# Mutating a nanobody against a Curtobacterium PPM-type phosphatase

The surface covered by the binder is a patchwork of loops, strands and short stretches of helix, with charged and nonpolar side chains lying close together. It belongs to a PPM-type phosphatase domain-containing protein from Curtobacterium. The binder is a nanobody (VHH) of 122 residues.

Target sequence: MGLLQDLYDDEDAGLDQTARLRSVQAAFRPVPVDTTGWTSASASRAAAGVSGDLAEIVVAPDGRSATLTLGDVMGKGTPAGLLAANLLGALDALARENPAVAVEGAENAVRARFERASAFATLFHARVRLADGAVEFVDAGHGFAAIGHADGRTERIASVDLPIGLQPRGFARLPRHVDLGPGDVLVCASDGILELPDATFDTLTDLAARLVAVPTLTDGLAAFMASAPERVDDDLTLVALRREHGTAGRTTPDGPEGSTRR

Starting nanobody: QVQLVESGGGSVQAGGSLRLSCAASGSISNFEFTGWYRQAPGKQRELVAAISRQGNTFYADFVKGRFTISRDNAKNTVYLQMNSLKPEDTAVYYCKAISRVSPGSSEIPDYWGQGTQVTVSS

Predicted structure:
């Protein structure tokens, strides 16, 4: 009886290990990082199993920059999640580098594994200089980032590079630049946003505009996620970073109530 | 299974134009990426231009604004408009498409056309 019982126990342990993988992946979800003059938030809803989305918001140890990263690995469930964690780990190891160097280095580090797995990933990777809001970024085939400006303008950041794993060897990643002024929001979404009812590319720029005005980014993203179906066909991940208004009431862009939900 | 058929190749004098078409036997709305590659004799195949499902475009540096990729979902066709052609553009041009991967698939399906010859005389 020992061997047969061991086989049954191994099957139960296998299901338990799937739950453990989900628990570990949950630990990779971005933790909001607030720093002087800036707030951040993230939200996610996985379609099934282990997500292929990767996301990160990190303030550098010297406190002078932050990185905002969102990517989506194309492939089956658990293998996509492992490749996503591998890519995120490679990017984290290069967090001090400018985005073009970081993305090129991370791509080189994961290339053989992505090739063997017949996988690729879209990636948006940005570094924000916290003192003045200068943003340097690479968009490797992602194309789902937007800026909401305090003055009411919005802009979509389109991709000009191919995904990780699809850009030919020897082609450099193209660094690009934008500025976040006081009150501006940078938001990035996974392409699961296109699976929402009536979604268009305006869905992301409209969200960016709304996030400019919300008391907190966390509540703004939560309200958006509440309008999404509980089950989605593709993973849905959002990350956002807002430059807060200046020195008087430094945590309240609109006055005494700005730091809390209205 | 999707099949890709290129057309529009041929011979042209330097400075001329050609439009390549890549017609798919199925819907292209599910292609994550569609692109044009070229291969000159004795050279490695190189990416020329690509367009994503989202409409984002990529161009190799040597294109320098001379080529434009576009897609028409209703006709299931991807186009490469090539202007200001140079003798260096002489190559076989291949269309490639990469489909979205279904859950459970162990590989990303990609499809290649048979190629169409472009010859640019000096």
């Amino acid at each position: 009886m020992g061997l047969l019982q061991d086989l049954y126990d191994d099957e139960d342990a296998g299901l338990d290990q799937t739950a453990r993988l989900r628990s570990v992946q949950a630990a990779f979800r971005p933790v909001p990082v607030d720093t002087t003059g800036w707030t951040s938030a993230s939200a996610s809803r996985a379609a099934a199993g282990v997500s292929g989305d990767l996301a990160e918001i990190v303030v550098a140890p010297d406190g002078r920059s932050a990185t905002l990263t969102l990517g989506d690995v194309m492939g089956k469930g658990t293998p996509a999640g492992l490749l996503a964690a591998n890519l995120l780990g490679a990017l984290d190891a290069l967090a001090r580098e400018n985005p073009a160097v970081a993305v090129e280095g991370a791509e080189n580090a994961v290339r053989a594994r992505f090739e063997r797995a017949s996988a690729f990933a879209t990636l948006f990777h940005a570094r924000v200089r916290l003192a003045d809001g200068a943003v340097e970024f690479v968009d490797a085939g992602h194309g789902f980032a937007a800026i909401g400006h305090a003055d009411g303008r919005t802009e979509r950041i389109a991709s000009v590079d191919l995904p990780i794993g699809l850009q030919p060897r020897g082609f450099a990643r193209l660094p690009r630049h934008v500025d976040l002024g006081p009150g501006d929001v940078l938001v990035c979404a996974s392409d699961g946003i296109l699976e929402l009812p009536d979604a268009t590319f305006d869905t992301l720029t409209d969200l960016a505009a709304r996030l400019v005005a919300v008391p907190t980014l966390t509540d703004g993203l939560a309200a958006f996620m509440a309008s999404a179906p509980e089950r989605v066909d593709d993973d849905l991940t959002l990350v956002a970073l807002r430059r807060e208004h200046g020195t008087a009431g430094r945590t309240t862009p609109d006055g005494p109530e700005g730091s809390t939900r209205r | 299974q999707v099949q890709l058929v290129e057309s529009g190749g041929g011979s042209v004098q330097a400075g001329g134009s050609l439009r390549l078409s890549c017609a798919a036997s199925g819907s292209i709305s599910n292609f994550e990426f569609t692109g044009w590659y070229r291969q000159a004799p004795g050279k490695q195949r190189e990416l020329v231009a690509a367009i994503s499902r989202q409409g984002n475009t990529f161009y190799a540096d040597f294109v320098k604004g001379r080529f434009t990729i576009s897609r028409d979902n209703a006709k299931n066709t991807v186009y490469l408009q090539m202007n200001s052609l140079k003798p260096e553009d002489t190559a076989v041009y291949y269309c490639k498409a990469i489909s979205r991967v279904s859950p459970g698939s162990s590989e990303i399906p990609d499809y290649w056309g048979q190629g169409t010859q472009v010859t640019v005389s000096s």

All structures and outcomes here are computed, and none has been tested by experiment. Each step mutates the current lead, meaning the best design so far, and is compared with it. Mutations are always in the binder, and numbering is sequential along each chain rather than by an antibody scheme.

## 1. R100H + G104L

Both positions lie in CDR3. Binder R100 forms salt bridges with target D191 and D234, while binder G104 only grazes target K76. Taken as a pair, the mutations appear to disfavor predicted binding, and the starting design stays the lead.

The variant cannot be placed reliably on the target. Histidine is shorter than arginine and mostly uncharged, and leucine restricts a backbone that glycine leaves flexible. Either change could be responsible.

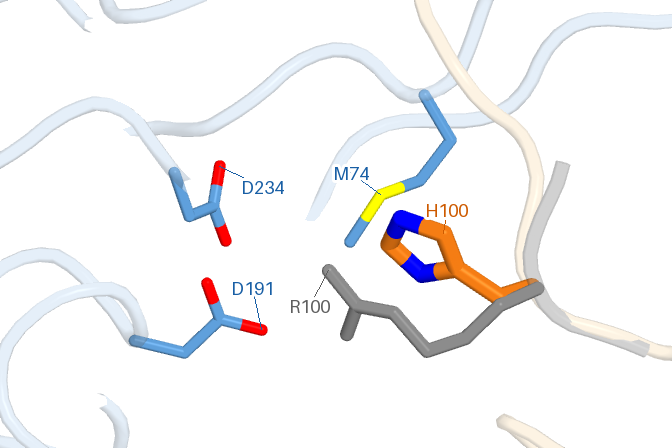
R100H, laid onto the earlier pose, is shown with target M74, D191 and D234, with the old side chain gray, the new one orange and target residues blue. Only one of the repeated predictions is pictured each time, with dashes for its possible hydrogen bonds; the text counts only contacts that most of the models share.

## 2. F33W

Binder F33, in CDR1, rests against a nonpolar patch of target F120, L162, P163 and L166. With F33W, the modeled interaction is undermined, and the mutation is dropped.

No dependable binding geometry emerges. Tryptophan keeps the aromatic character, so the likely problem is that its larger ring system does not fit the available space.

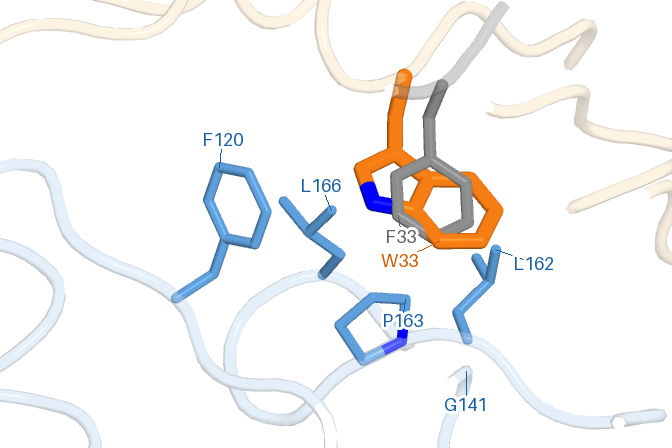
F33W is shown with target F120, G141, L162, P163 and L166.

## 3. R53Y + N56T

In CDR2, binder R53 lies at the fringe of target D191, L194 and E195. Binder N56 hydrogen-bonds to target R156 and touches target S159. The binder with R53Y + N56T is expected to bind less avidly than the current lead, which is retained.

Its position on the target is uncertain. Tyrosine removes a positive charge near acidic residues, and the branched threonine may not reach target R156, but the two effects cannot be separated.

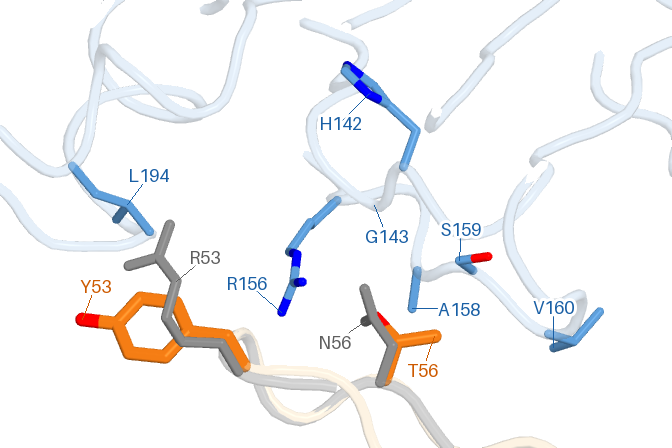
R53Y and N56T, laid onto the earlier pose, are shown with target R156, S159, L194 and neighboring residues.

## 4. N56D

This step changes only binder N56, the hydrogen-bond partner of target R156. The predicted outcome for target engagement is an improvement, and the N56D variant becomes the current lead.

Binder D56 forms a salt bridge with target R156, contacts target A158 and S159, and hydrogen-bonds to the S159 backbone. The pose also shifts: binder R53 pairs with target E195, binder F58 reaches target G141 and S159, and binder I108 leaves target F120. Aspartate has nearly the shape of asparagine, so the gain probably comes from putting a negative charge beside the arginine without adding bulk.

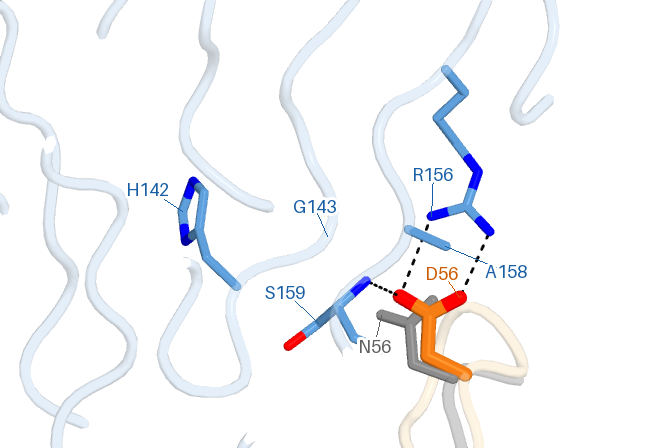
N56D is shown with target H142, G143, R156, A158 and S159.

## 5. F58E + R100S

Binder F58, in CDR2, lies across target G141 and the loop from S159 to L162. Binder R100 now forms salt bridges with target D191, E195 and D234. This variant is predicted to bind far more loosely, and neither mutation is kept.

The modeling yields no trustworthy complex. Glutamate would replace a nonpolar ring with a negative charge near target D161, while serine cannot form the arginine's salt bridges. Both are plausible causes.

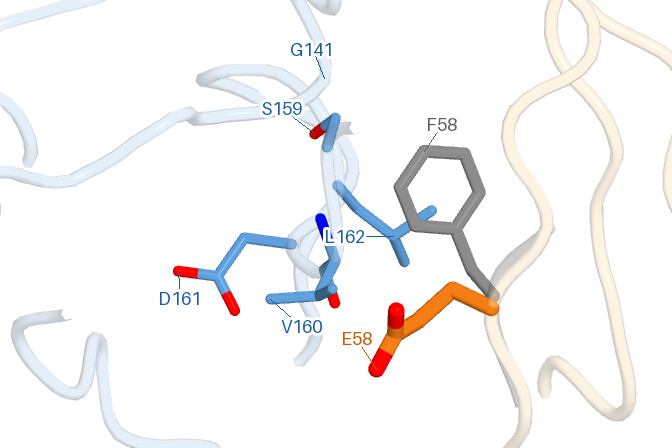
F58E, laid onto the earlier pose, is shown with target G141, S159, V160, D161 and L162.

## 6. R100G

Here binder R100 alone is replaced, removing the side chain that pairs with target D191, E195 and D234. Taken on its own, R100G appears to disfavor binding strongly in the prediction, so the lead is unchanged.

The binder again lacks a well-defined placement. This design may depend on those salt bridges, though glycine could also make CDR3 too flexible to hold its shape.

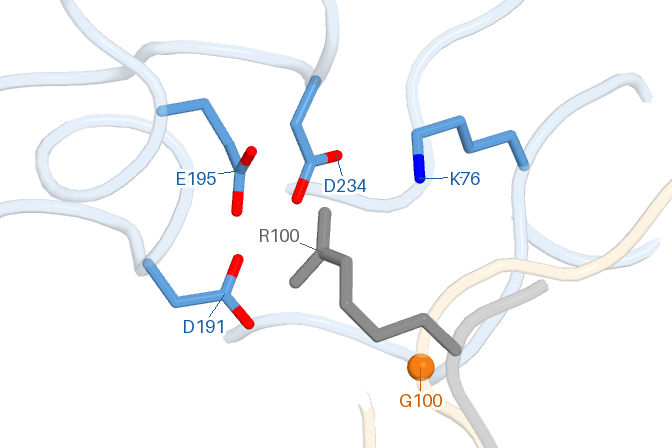
R100G, laid onto the earlier pose, is shown with target K76, D191, E195 and D234.

## 7. Q54M + D110E

Binder Q54, in CDR2, touches target F144 and F201 and hydrogen-bonds to the backbone of target H142. Binder D110, in CDR3, has no persistent target contact. With these mutations, the predicted interaction is greatly reinforced, and both are carried forward.

Binder M54 gives up the hydrogen bond but nestles among target F144, R156, L194 and F201. A flexible, nonpolar side chain probably suits this largely hydrophobic pocket better than an amide does. Binder E110 makes no lasting contact here, which points toward methionine, although the step does not isolate it.

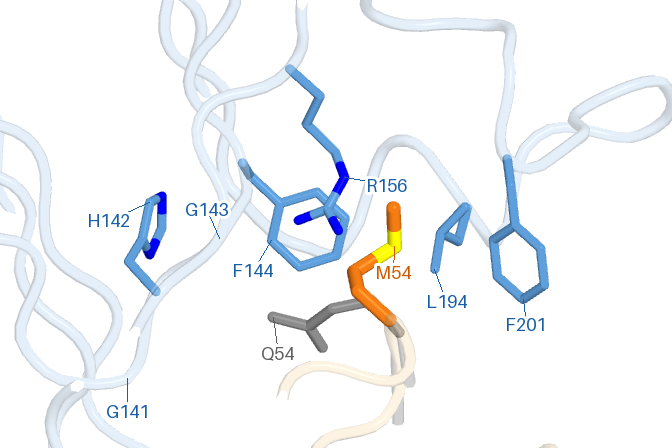
Q54M is shown with target F144, R156, L194, F201 and the G141–G143 segment.

## 8. D56P + I108L

Binder D56 holds target R156, A158 and S159, while binder I108, in CDR3, lies against target M74 and F120. The double mutant should bind far less avidly than the current lead, according to the model, and is discarded.

Binder P56 merely brushes target S159, and binder L108 does the same with target S118. Binder R53 loses target L194 and E195, and binder M54 loses target R156, although binder E32 gains target F120. Proline removes the charge and constrains the backbone, and leucine branches differently from isoleucine, so the fit may suffer in both loops.

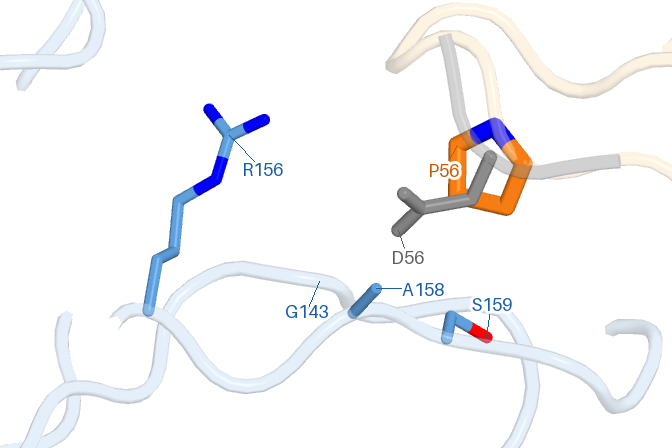
D56P is shown with target G143, R156, A158 and S159.

## 9. D56N + P103R

Binder D56, the salt-bridge partner of target R156, reverts to asparagine. Binder P103, in CDR3, makes only glancing contact with target D233. The computed outcome is a large loss of engagement, and the lead stands.

No reliable pose is found. Losing the charge at position 56 is a likely contributor, in keeping with step 4, but replacing the rigid proline may also disturb CDR3.

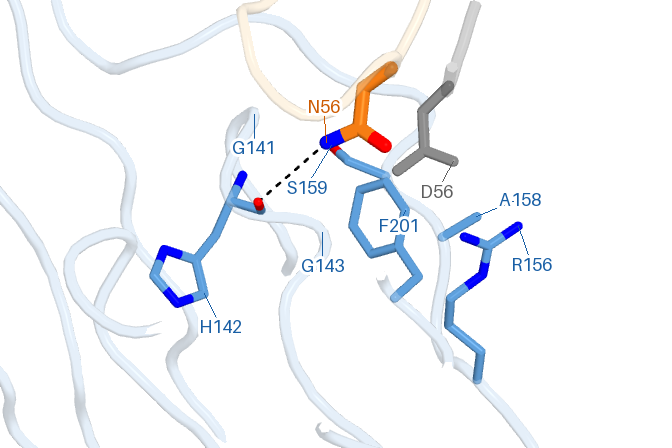
D56N is shown with target R156, A158, S159 and nearby residues.

## 10. M54Q + F58Y

Binder M54 occupies the pocket of target F144, R156, L194 and F201, and binder F58 covers target S159 through L162. This variant is predicted to bind much more loosely than the current lead and is not retained.

Binder Q54 recovers its hydrogen bond to the target H142 backbone but loses target R156 and L194. Binder Y58 keeps its neighbors and adds hydrogen bonds to target S159 and the D161 backbone. Elsewhere, binder F33 gains target F120, and binder R100 sits near the like-charged target K76. The added hydrogen bonds seem not to repay the lost nonpolar contact, though tyrosine may carry a cost of its own.

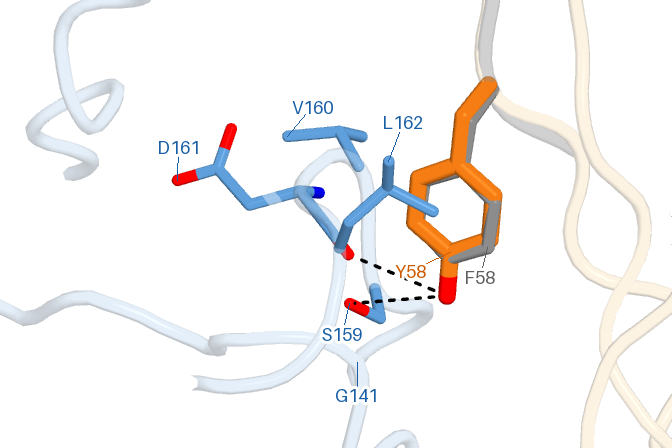
F58Y is shown with target G141, S159, V160, D161 and L162.

## 11. E32L + F33I

In CDR1, binder E32 touches target M74 and lies near the like-charged target D191. Binder F33 now contacts target G141 and P163. Taken together, the mutations appear to favor predicted binding, and both enter the lead.

Binder L32 keeps target M74, and binder I33 keeps target P163. Binder R100 gains target M74 and a salt bridge with target D72, while binder F58 loses target S159 and V160 and binder V101 loses target G75. Relief of charge repulsion is a plausible reason. A smaller residue at position 33 may also help, as step 2 would suggest.

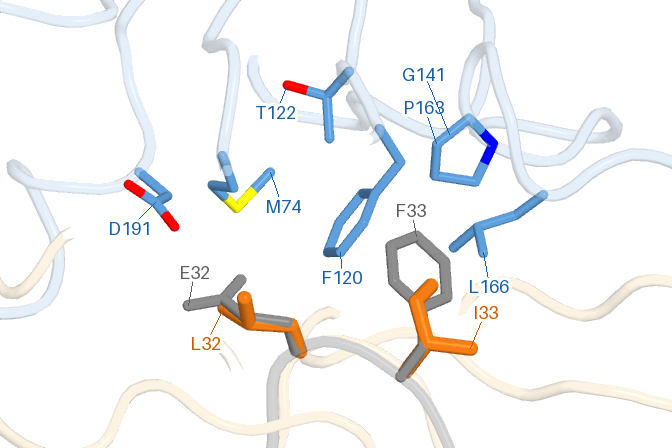
E32L and F33I are shown with target M74, F120, P163, D191 and nearby residues.

## 12. R100K

In the current lead, binder R100 pairs with target D72 and D234 and touches target M74. With R100K, the modeled interaction is essentially undisturbed, and the lead keeps arginine.

Binder K100 forms salt bridges with target D191 and D234. This acidic cluster seems to offer alternative partners to either long, positive side chain.

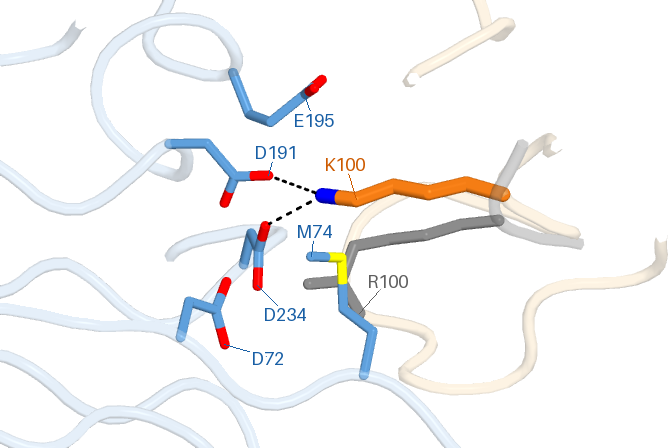
R100K is shown with target D72, M74, D191, E195 and D234.

## 13. D56E

Binder D56 still forms its salt bridge with target R156, touches target A158 and S159, and hydrogen-bonds to the S159 backbone. The binder with D56E is expected to bind far less avidly than the current lead, so aspartate stays.

The variant has no credible placement. Because the charge is preserved, length is the likely problem: an extra methylene may keep the carboxylate from meeting both the arginine and the backbone.

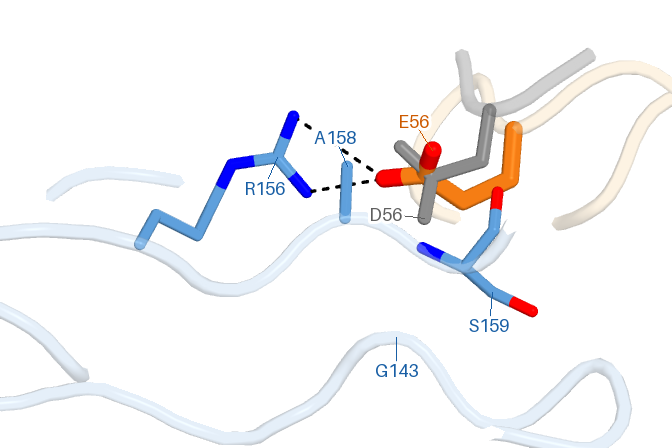
D56E is shown with target G143, R156, A158 and S159.

## 14. T57K + F58G

Binder T57, in CDR2, skims target S159 and V160, while binder F58 rests on target D161, L162 and F171. The predicted outcome is a large loss of engagement, and the pair is rejected.

Binder K57 finds no stable partner, and binder G58 scarcely reaches target V160. The pose shifts, with binder I108 leaving target M74 and F120. Binder L32 and P109 meet target F120 instead, and binder framework residue L47 meets target F171. Removing the ring probably takes away a support for the original pose, although lysine may contribute.

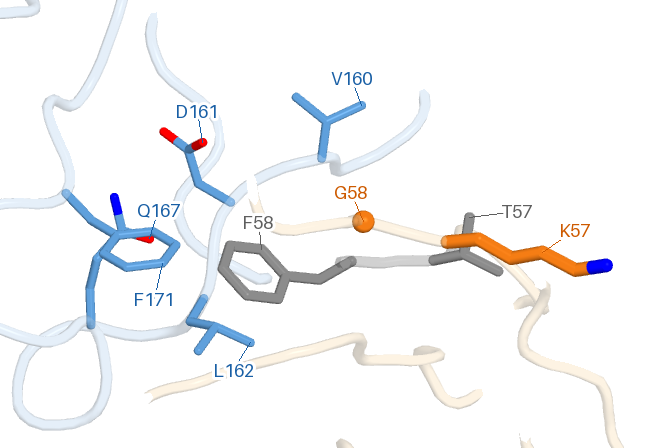
T57K and F58G are shown with target V160, D161, L162, Q167 and F171.

## 15. P109V

Binder P109, in CDR3, has no consistent contact with the target. The P109V variant is predicted to bind more tightly and becomes the current lead.

Binder V109 has no steady contact either, but neighboring I108 gains target G75 and K76, including a backbone-to-backbone hydrogen bond with G75. The effect is probably indirect, with the loss of proline's constraint letting CDR3 settle along the target.

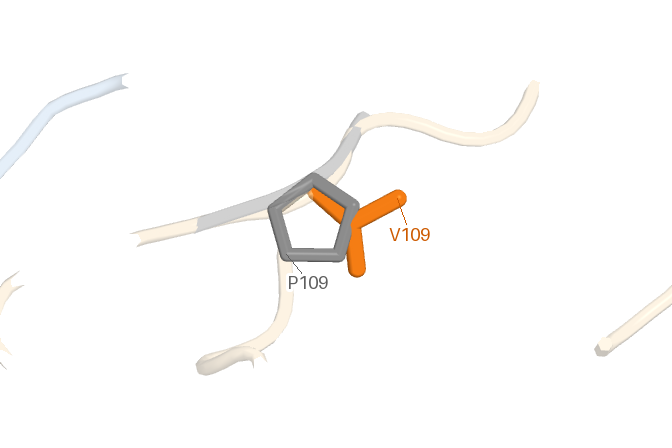
P109V is shown with no target residue close enough to be drawn.

## 16. R100A + I108Y

Binder R100 pairs with target D72, D191 and D234 and touches target M74. Binder I108 contacts target M74, G75, K76 and F120. Taken together, the mutations appear binding-neutral in the prediction, and the lead is unchanged.

Binder A100 loses the salt bridges and only brushes target M74. Binder Y108 keeps the isoleucine's contacts and adds target S118, with a hydrogen bond to its backbone. Tyrosine may offset the loss, or the improved interface may depend less on arginine than it did in step 6.

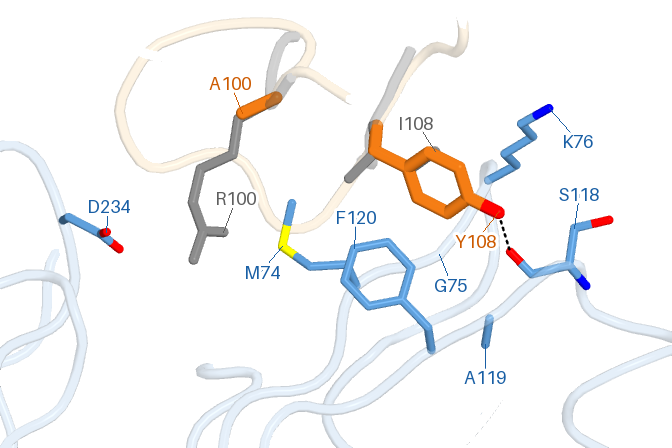
R100A and I108Y are shown with target M74, G75, K76, S118, F120 and D234.

## Final design

The best design overall comes from step 15 and carries E32L + F33I + Q54M + N56D + P109V + D110E. It is predicted to bind far better than the starting nanobody, and its interface is modeled with confidence.

Final sequence: QVQLVESGGGSVQAGGSLRLSCAASGSISNFLITGWYRQAPGKQRELVAAISRMGDTFYADFVKGRFTISRDNAKNTVYLQMNSLKPEDTAVYYCKAISRVSPGSSEIVEYWGQGTQVTVSS

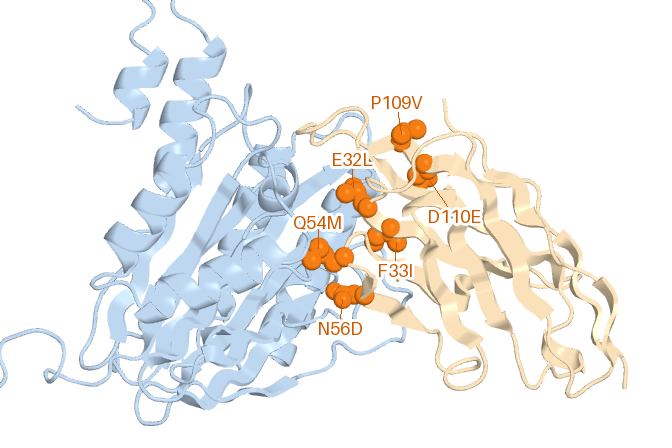
The final complex is shown with the target pale blue, the binder pale orange and the side chains that differ from the start as orange spheres.

## What the target wants from a binder

The clearest predicted preference is for aspartate at binder position 56, where a short acidic side chain meets target R156 and the S159 backbone. Nearby, the predictions favor methionine at binder position 54 for the pocket of target F144, L194 and F201. They also favor keeping binder F58 over target L162 and F171, though every replacement there comes with a second mutation. Binder R53 adds a salt bridge with target E195.

In CDR1, the models favor the aliphatic pair L32 and I33 against target M74 and P163. In CDR3, they favor valine over proline at binder position 109, with binder I108 lying along target M74 to K76 and against F120. Binder E110 pairs with target K76 in the final model. Arginine or lysine at binder position 100 suits target D72, D191 and D234, although alanine is tolerated in the final lead when accompanied by Y108.

The predictions argue against tryptophan at binder position 33, a longer or uncharged residue at 56, and glycine at 100. More tentatively, they disfavor an acidic side chain near target D191 and the exchange of nonpolar contact in the position 54 pocket for hydrogen bonds.